# Mutational analysis of a nanobody designed against HPr

Target, the phosphocarrier protein HPr from Bacillota: MVEFTTTVGFEEGLHARPAAELVKVCQKALADIKIIKDDLEVNPKSILGILTLGAAHGDKIRILVNGSDENDVAKNLKAFFNK

Starting nanobody (VHH): QVQLVESGGGSVQAGGSLRLSCAASGTIGDFDVVGWFRQAPGKEREGVAALFIEDGITYYADSVKGRFTVSLDNAKNTVYLQMNSLKPEDTALYYCAAFAHDPGRGGSYRLSIYWGQGTQVTVSA

Modelled complex:
């Protein structure tokens, strides 16, 4: 399992376009993924999960990746959030 | 302020159909995403269906794909969820939701989520 923290850098937050792009990245993964903000945990393979997180610009989120491709998935997610 | 009011819930037998309605008090076309969530007793709220206003693209939970259809009538400010081939596991309180950025605040956008009160759907075996 890989765990890391990142900051939402998108000015619109994890909403609309960034959310749609994030779900595409997550849906390619074989690994299970969780995104946590405060005490709220969502499955980012669901666009509705991402949207309900309510993650705004500057929010810190914690990401957990668990599966056979967890290292590649974590690398891609770090790159996604560091744009 | 935006208010969302669901209707159309009820009891049906497995294999039946229901159409849920969600009436908005504001201009629903001003949102980024509208959709439906559900929550069964003792379970977490889960997303069911979403419609992106800009391009009309829809998303569905795997458990409802092919059975549920989300749609929007801008003239009536109403979001619909057509539910076909209903199963007992579809029993839940169904919520309409609308998602937007808060406009006009420089430098820092806020994500706004508006929820309805919910309408009960019960599917008997």
């Amino acid at each position: 399992m890989v765990e890391f923290t990142t900051t939402v850098g998108f000015e619109e937050g994890l909403h609309a376009r960034p959310a749609a792009e994030l779900v595409k990245v997550c849906q390619k993964a074989l690994a299970d993924i969780k995104i946590i903000k405060d005490d709220l945990e969502v499955n980012p393979k669901s666009i509705l999960g991402i949207l309900t997180l309510g993650a705004a610009h500057g929010d810190k989120i914690r990401i957990l990746v668990n599966g056979s491709d967890e290292n590649d998935v974590a690398k891609n997610l770090k790159a996604f959030f560091n744009k | 302020q935006v208010q969302l009011v669901e209707s159309g819930g009820g009891s049906v037998q497995a294999g039946g159909s229901l159409r849920l309605s969600c009436a908005a008090s504001g201009t629903i076309g001003d949102f980024d995403v509208v959709g439906w969530f559900r929550q069964a007793p003792g379970k977490e709220r889960e997303g069911v269906a979403a419609l992106f206003i800009e391009d009309g693209i829809t998303y569905y939970a795997d458990s409802v794909k092919g059975r549920f259809t989300v749609s929007l009538d801008n003239a009536k400010n109403t979001v619909y969820l057509q539910m076909n081939s209903l199963k007992p596991e579809d029993t839940a309180l169904y919520y309409c939701a609308a998602f937007a950025h808060d406009p006009g605040r420089g430098g820092s956008y806020r994500l706004s989520i508006y929820w309805g009160q919910g309408t009960q759907v019960t599917v008997s075996a």

The site comprised a largely hydrophobic helical surface of HPr (Ala16, Ala20, Val23, Ile47, Leu48, Leu51, Thr52), adjoining loops (Glu11, Glu12, Leu14, His15, Gly54 to Ala56) and strand residues Lys37 and Asp59. Numbering is sequential along each chain, not by an antibody scheme.

Each variant was made by mutating the working design, the best nanobody so far, and was compared with it. All structures and binding effects were computed rather than measured, and may be mistaken.

## 1. Tyr109Met and Ile113Val

In CDR3, Tyr109 lay against target Glu11 and Ile113 against target Thr52. The Tyr109Met and Ile113Val substitutions were predicted to reduce affinity, and the starting design was kept. Neither new side chain could be placed reliably, leaving the cause unresolved.

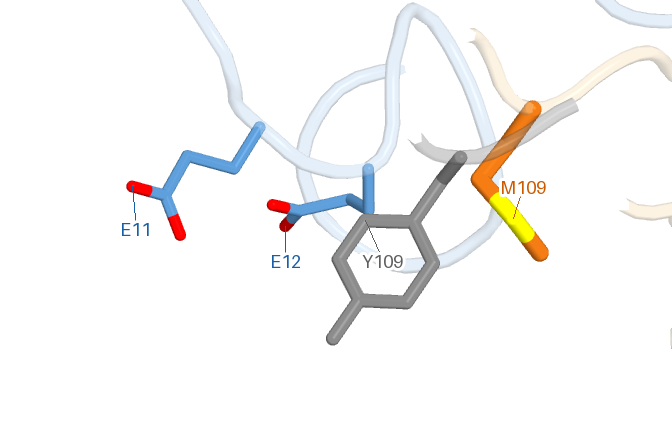
Tyr109Met near target Glu11 and Glu12, with the old side chain gray, the new one orange and target residues blue. Dashes in these pictures mark polar contacts in a single prediction; only those that persist from model to model count as bonds in the text.

## 2. Asp32Glu and Ala100Arg

CDR1 Asp32 hydrogen-bonded to target His15, which CDR3 Ala100 only grazed. With Asp32Glu and Ala100Arg, the predicted hold on HPr tightened, and both were carried forward. Glu32 kept the bond and added another to the backbone of target Ala16, while Arg100 found no stable partner. Glutamate's longer reach is a plausible explanation, although the mutations were not separated.

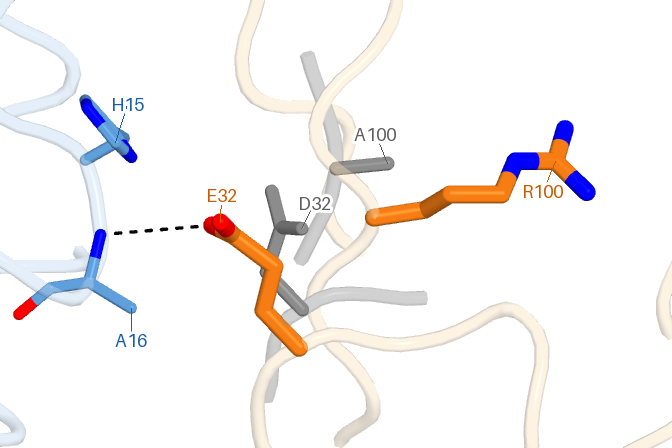
Asp32Glu and Ala100Arg with target His15 and Ala16.

## 3. His101Asn and Gly106Ser

CDR3 His101 touched target Glu12 and His15 and hydrogen-bonded to the Glu12 backbone; Gly106 had no lasting contact. The modeled complex suggested that His101Asn with Gly106Ser tightened binding, and both entered the working design. Asn101 preserved the backbone bond and His15 contact, while Ser106 remained unengaged. Binder Phe52 and Arg110 gained packing and Phe99 lost some. A compact amide may suit this loop, but neither mutation can be credited alone.

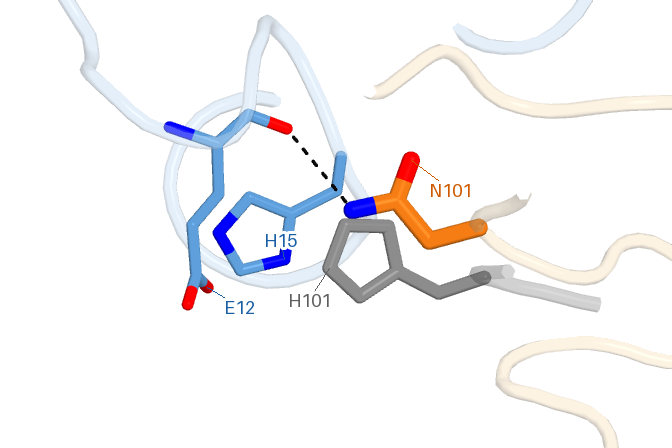
His101Asn with target Glu12 and His15.

## 4. Asn101Trp and Leu111Pro

Asn101 bonded to the target Glu12 backbone, and CDR3 Leu111 rested on target His15 and Leu51. The Asn101Trp and Leu111Pro substitutions lowered predicted affinity and were discarded. Trp101 met His15 and Leu51, and Pro111 met target Gly54. Position 101 and binder Glu32 both lost their bonds to the target backbone, which the new packing probably could not offset.

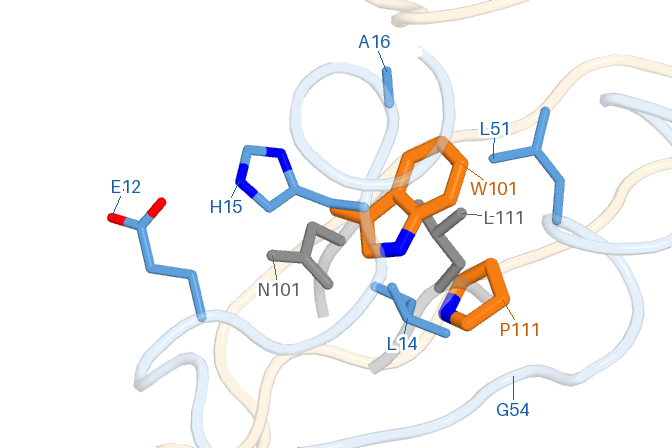
Asn101Trp and Leu111Pro among target Glu12, His15, Leu51 and Gly54.

## 5. Phe99Tyr and Ile113Leu

CDR3 Phe99 contacted target Leu51, and Ile113 contacted target Thr52. With Phe99Tyr and Ile113Leu, the computed hold loosened greatly, and neither was kept. Both contacts survived and Tyr99 also reached target Leu48, but binder Glu32 lost target His15 and framework Phe37 lost Thr52. Even conservative changes of shape here may disturb neighboring interactions.

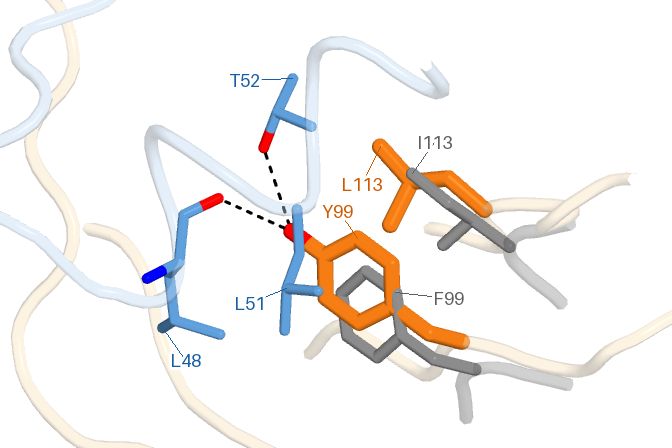
Phe99Tyr and Ile113Leu beside target Leu48, Leu51 and Thr52.

## 6. Asn101Trp and Arg110Lys

Asn101 bonded to the target Glu12 backbone. CDR3 Arg110, though close to the like-charged target Lys37, formed a salt bridge with Asp59, bonded to the Gly54 backbone and touched Ala56. Modeling suggested that Asn101Trp with Arg110Lys loosened binding, so the working design stood. Trp101 exchanged its bond for packing against target Leu14, His15 and Leu51, and Lys110 made no persistent contact. Positive charge alone apparently did not replace arginine's branched hydrogen-bonding group.

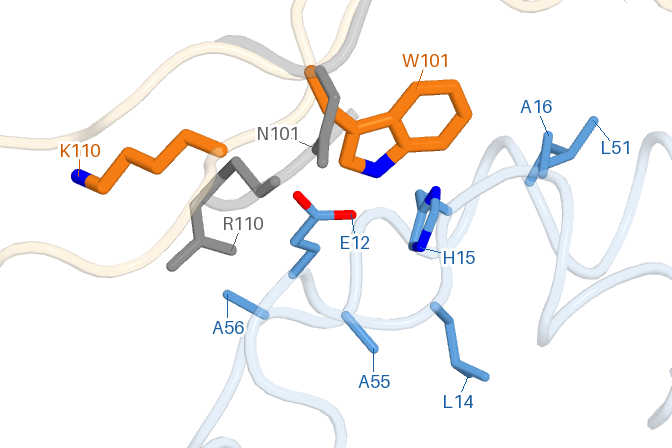
Asn101Trp and Arg110Lys with target Glu12, Leu14, His15, Leu51 and Ala56.

## 7. Arg110Leu and Ile113Ser

Arg110 engaged target Gly54, Ala56 and Asp59, while Ile113 covered target Thr52. The Arg110Leu and Ile113Ser substitutions sharply reduced predicted affinity and were dropped. Leu110 retained only Ala56, and Ser113 fell out of steady contact. Losing a polar anchor and a packing contact together probably outweighed any relief of repulsion from target Lys37.

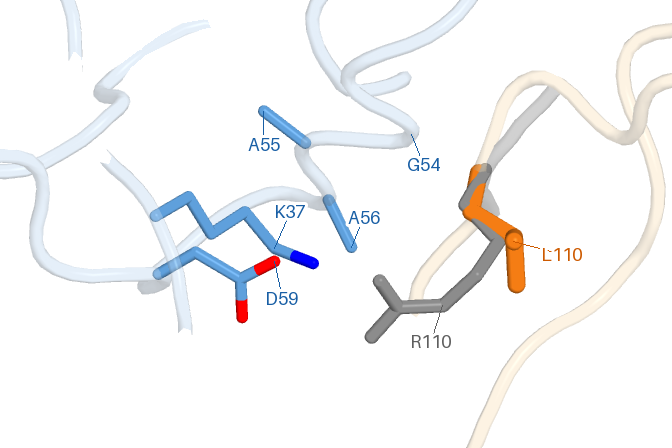
Arg110Leu with target Lys37, Gly54, Ala55, Ala56 and Asp59.

## 8. Tyr59Val and Leu111Trp

CDR2 Tyr59 leaned on target Ile47, and Leu111 on target His15 and Leu51. With Tyr59Val and Leu111Trp, the modeled hold became much looser, and the pair was rejected. The nanobody shifted: Val59 additionally reached target Val23 and Lys24, Trp111 bonded to the Leu51 backbone, and binder Asp55 paired with target Arg17. Binder Phe37, Ala50 and Asn101 lost packing, however, suggesting that the new contacts came at the expense of overall fit.

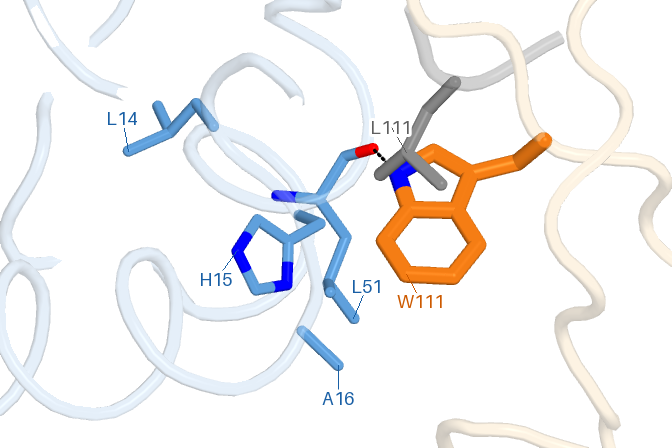
Leu111Trp with target Leu14, His15, Ala16 and Leu51.

## 9. Tyr59Phe and Phe99Asn

Tyr59 and Phe99 touched target Ile47 and Leu51, respectively. The model indicated that Tyr59Phe with Phe99Asn weakened binding substantially, and neither was retained. In a shifted pose, Phe59 left Ile47 for target Ala20, Val23 and Lys24, and binder Glu32 lost target His15. Asn99 still met Leu51, but a small polar group probably complemented that hydrophobic surface poorly.

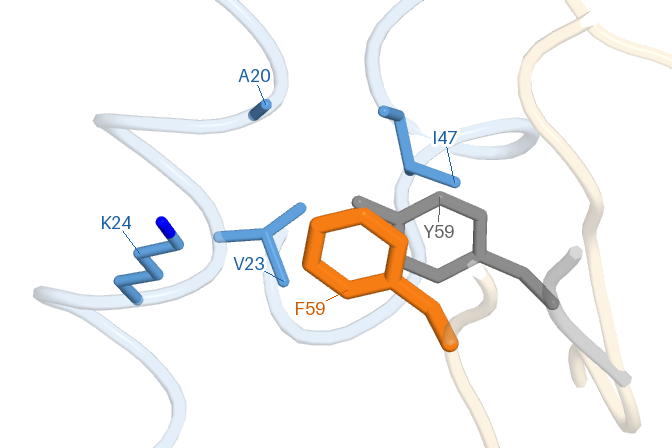
Tyr59Phe with target Ala20, Val23, Lys24 and Ile47.

## 10. Phe99Asp and Leu111His

Phe99 and Leu111 both lay against target Leu51, with Leu111 also touching target His15. The Phe99Asp and Leu111His substitutions greatly reduced computed affinity and were set aside. No reliable pose emerged, so a penalty for placing charged or polar groups against Leu51 remains conjecture.

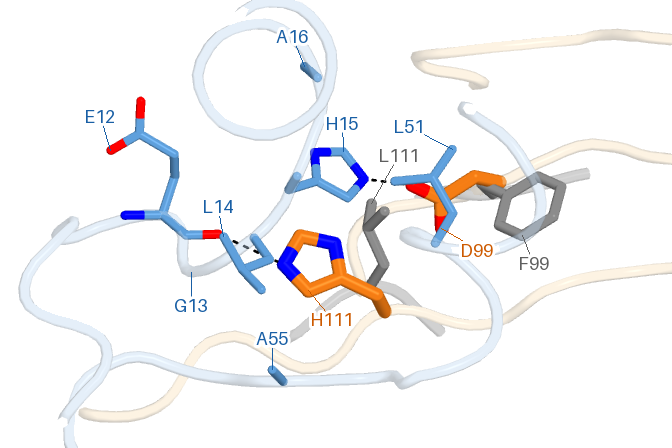
Phe99Asp and Leu111His near target Glu12 to Ala16, Leu51 and Ala55.

## 11. Ser108Ile

CDR3 Ser108 only brushed target Ala56 and His57. With Ser108Ile, the predicted hold tightened, and the mutation joined the working design. Ile108 was similarly peripheral, but binder Phe99 regained target Leu48 and Thr52. The benefit may have been indirect, with the branched side chain influencing how CDR3 settled.

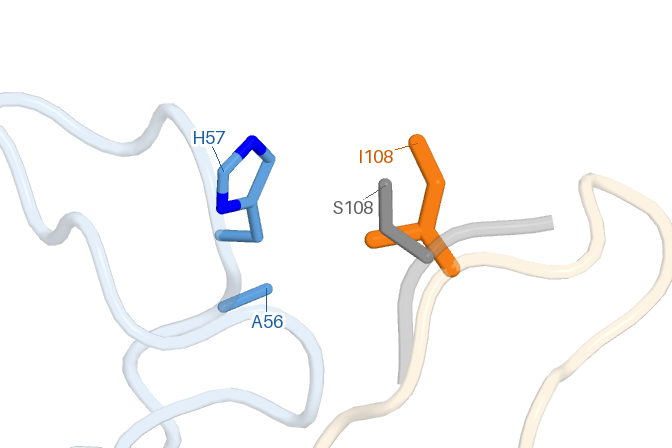
Ser108Ile beside target Ala56 and His57.

## 12. Tyr59Trp

Tyr59 rested against target Ile47. The modeled complex suggested that Tyr59Trp loosened binding relative to the working design, so tyrosine stayed. Trp59 spread across target Ser46, Ile47 and Leu48 with no losses elsewhere. The contacts did not explain the result, although the larger ring may have fitted less comfortably.

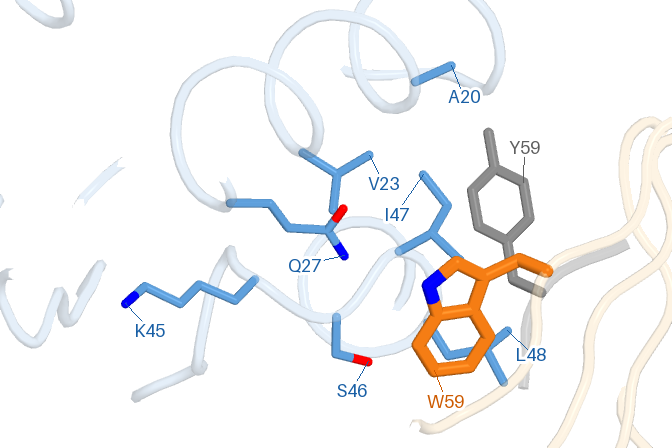
Tyr59Trp with target Ala20, Val23, Gln27 and Lys45 to Leu48.

## 13. Phe52Leu and Pro103Arg

CDR2 Phe52 contacted target Ala16, Ala20, Ile47 and Leu51, whereas CDR3 Pro103 had no consistent partner. The Phe52Leu and Pro103Arg substitutions enhanced predicted affinity, and both were carried forward. Leu52 kept only Ile47, and Arg103 did not stably engage HPr. The contacts offered no explanation, and either mutation could have been responsible.

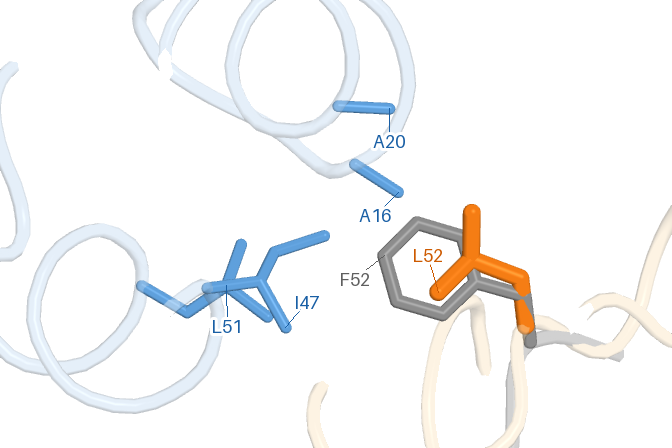
Phe52Leu with target Ala16, Ala20, Ile47 and Leu51.

## 14. Asn101Arg and Ile113Ser

Asn101 held the target Glu12 backbone, and Ile113 sat on target Thr52. With Asn101Arg and Ile113Ser, the predicted hold loosened markedly, and both were discarded. Arg101 formed a salt bridge with Glu12 but lacked the backbone bond, and Ser113 lost Thr52. The new charge pair was probably insufficient compensation.

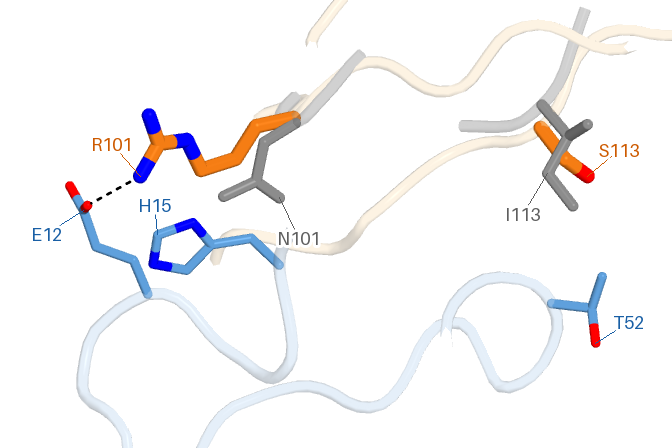
Asn101Arg and Ile113Ser with target Glu12, His15 and Thr52.

## 15. Asn101Asp and Leu111Trp

Asn101 and Leu111 shared target His15 and also engaged target Glu12 and Leu51, respectively. Modeling suggested that Asn101Asp with Leu111Trp greatly weakened binding, and the working design stood. Trp111 added target Leu14, but Asp101 disengaged, and binder Glu32 and Arg110 lost their bonds to the target backbone. Tryptophan's bulk may have displaced these neighbors, while Glu12 may have repelled the aspartate.

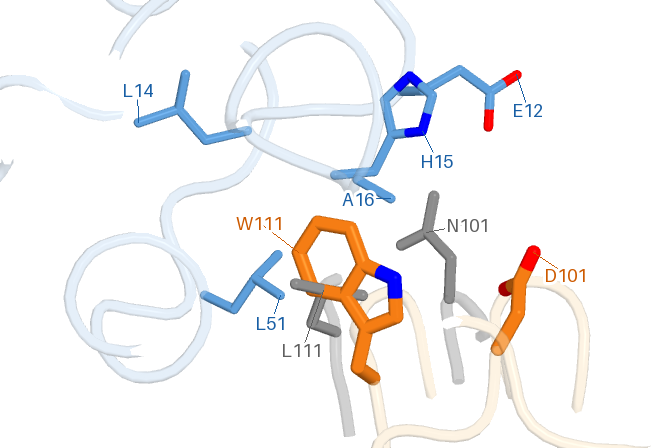
Asn101Asp and Leu111Trp with target Glu12, Leu14, His15, Ala16 and Leu51.

## 16. Asn101Asp and Tyr109Gly

Asn101 bonded to the backbone of target Glu12, the residue against which Tyr109 now lay. The Asn101Asp and Tyr109Gly substitutions strongly reduced predicted affinity and were not kept. Asp101 had no stable contact, and Gly109 merely skimmed the target loops. Removing both the amide hydrogen-bond donor and the aromatic ring probably left Glu12 poorly held.

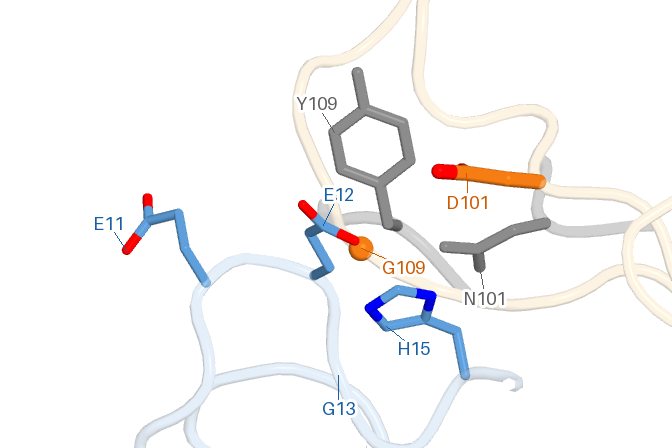
Asn101Asp and Tyr109Gly with target Glu11, Glu12, Gly13 and His15.

## Final design

The best design was variant 13, carrying Asp32Glu, Phe52Leu, Ala100Arg, His101Asn, Pro103Arg, Gly106Ser and Ser108Ile. It was predicted to bind far better than the starting nanobody, and its interface was modeled with confidence.

Final sequence: QVQLVESGGGSVQAGGSLRLSCAASGTIGDFEVVGWFRQAPGKEREGVAALLIEDGITYYADSVKGRFTVSLDNAKNTVYLQMNSLKPEDTALYYCAAFRNDRGRSGIYRLSIYWGQGTQVTVSA

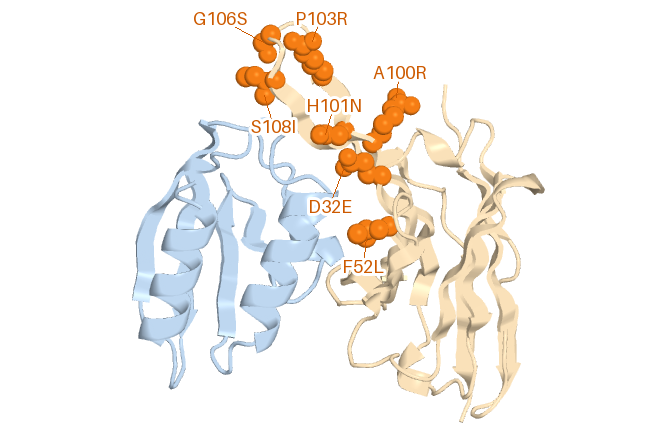
The final complex, with the target pale blue, the binder pale orange and side chains that differ from the start as orange spheres.

## What the predictions favored

Against the HPr helices, the predictions favored a closely fitted hydrophobic face. Binder Phe99 covered target Leu48, Leu51 and Thr52, supported by binder Val33, Phe37, Ala50, Leu111 and Ile113, while binder Leu52 and Tyr59 met target Ile47. At the periphery, isoleucine was preferred to serine at binder position 108.

Around this face, they favored polar side chains able to reach the target backbone: Glu32 for target Ala16 as well as His15, Asn101 for target Glu12, and Arg110 for target Gly54, with a salt bridge to Asp59. Binder Tyr109 supplied aromatic packing against Glu12.

The predictions disfavored variants that gave up these backbone bonds, made binder position 99 more polar, introduced tryptophan at 59, 101 or 111, or replaced Tyr109, Leu111 or Ile113. Apart from Ser108Ile and Tyr59Trp, mutations came in pairs, so most single-position preferences remain inferences. Overall, preserving the pose and its hydrogen bonds was favored over adding bulk or new salt bridges at their expense.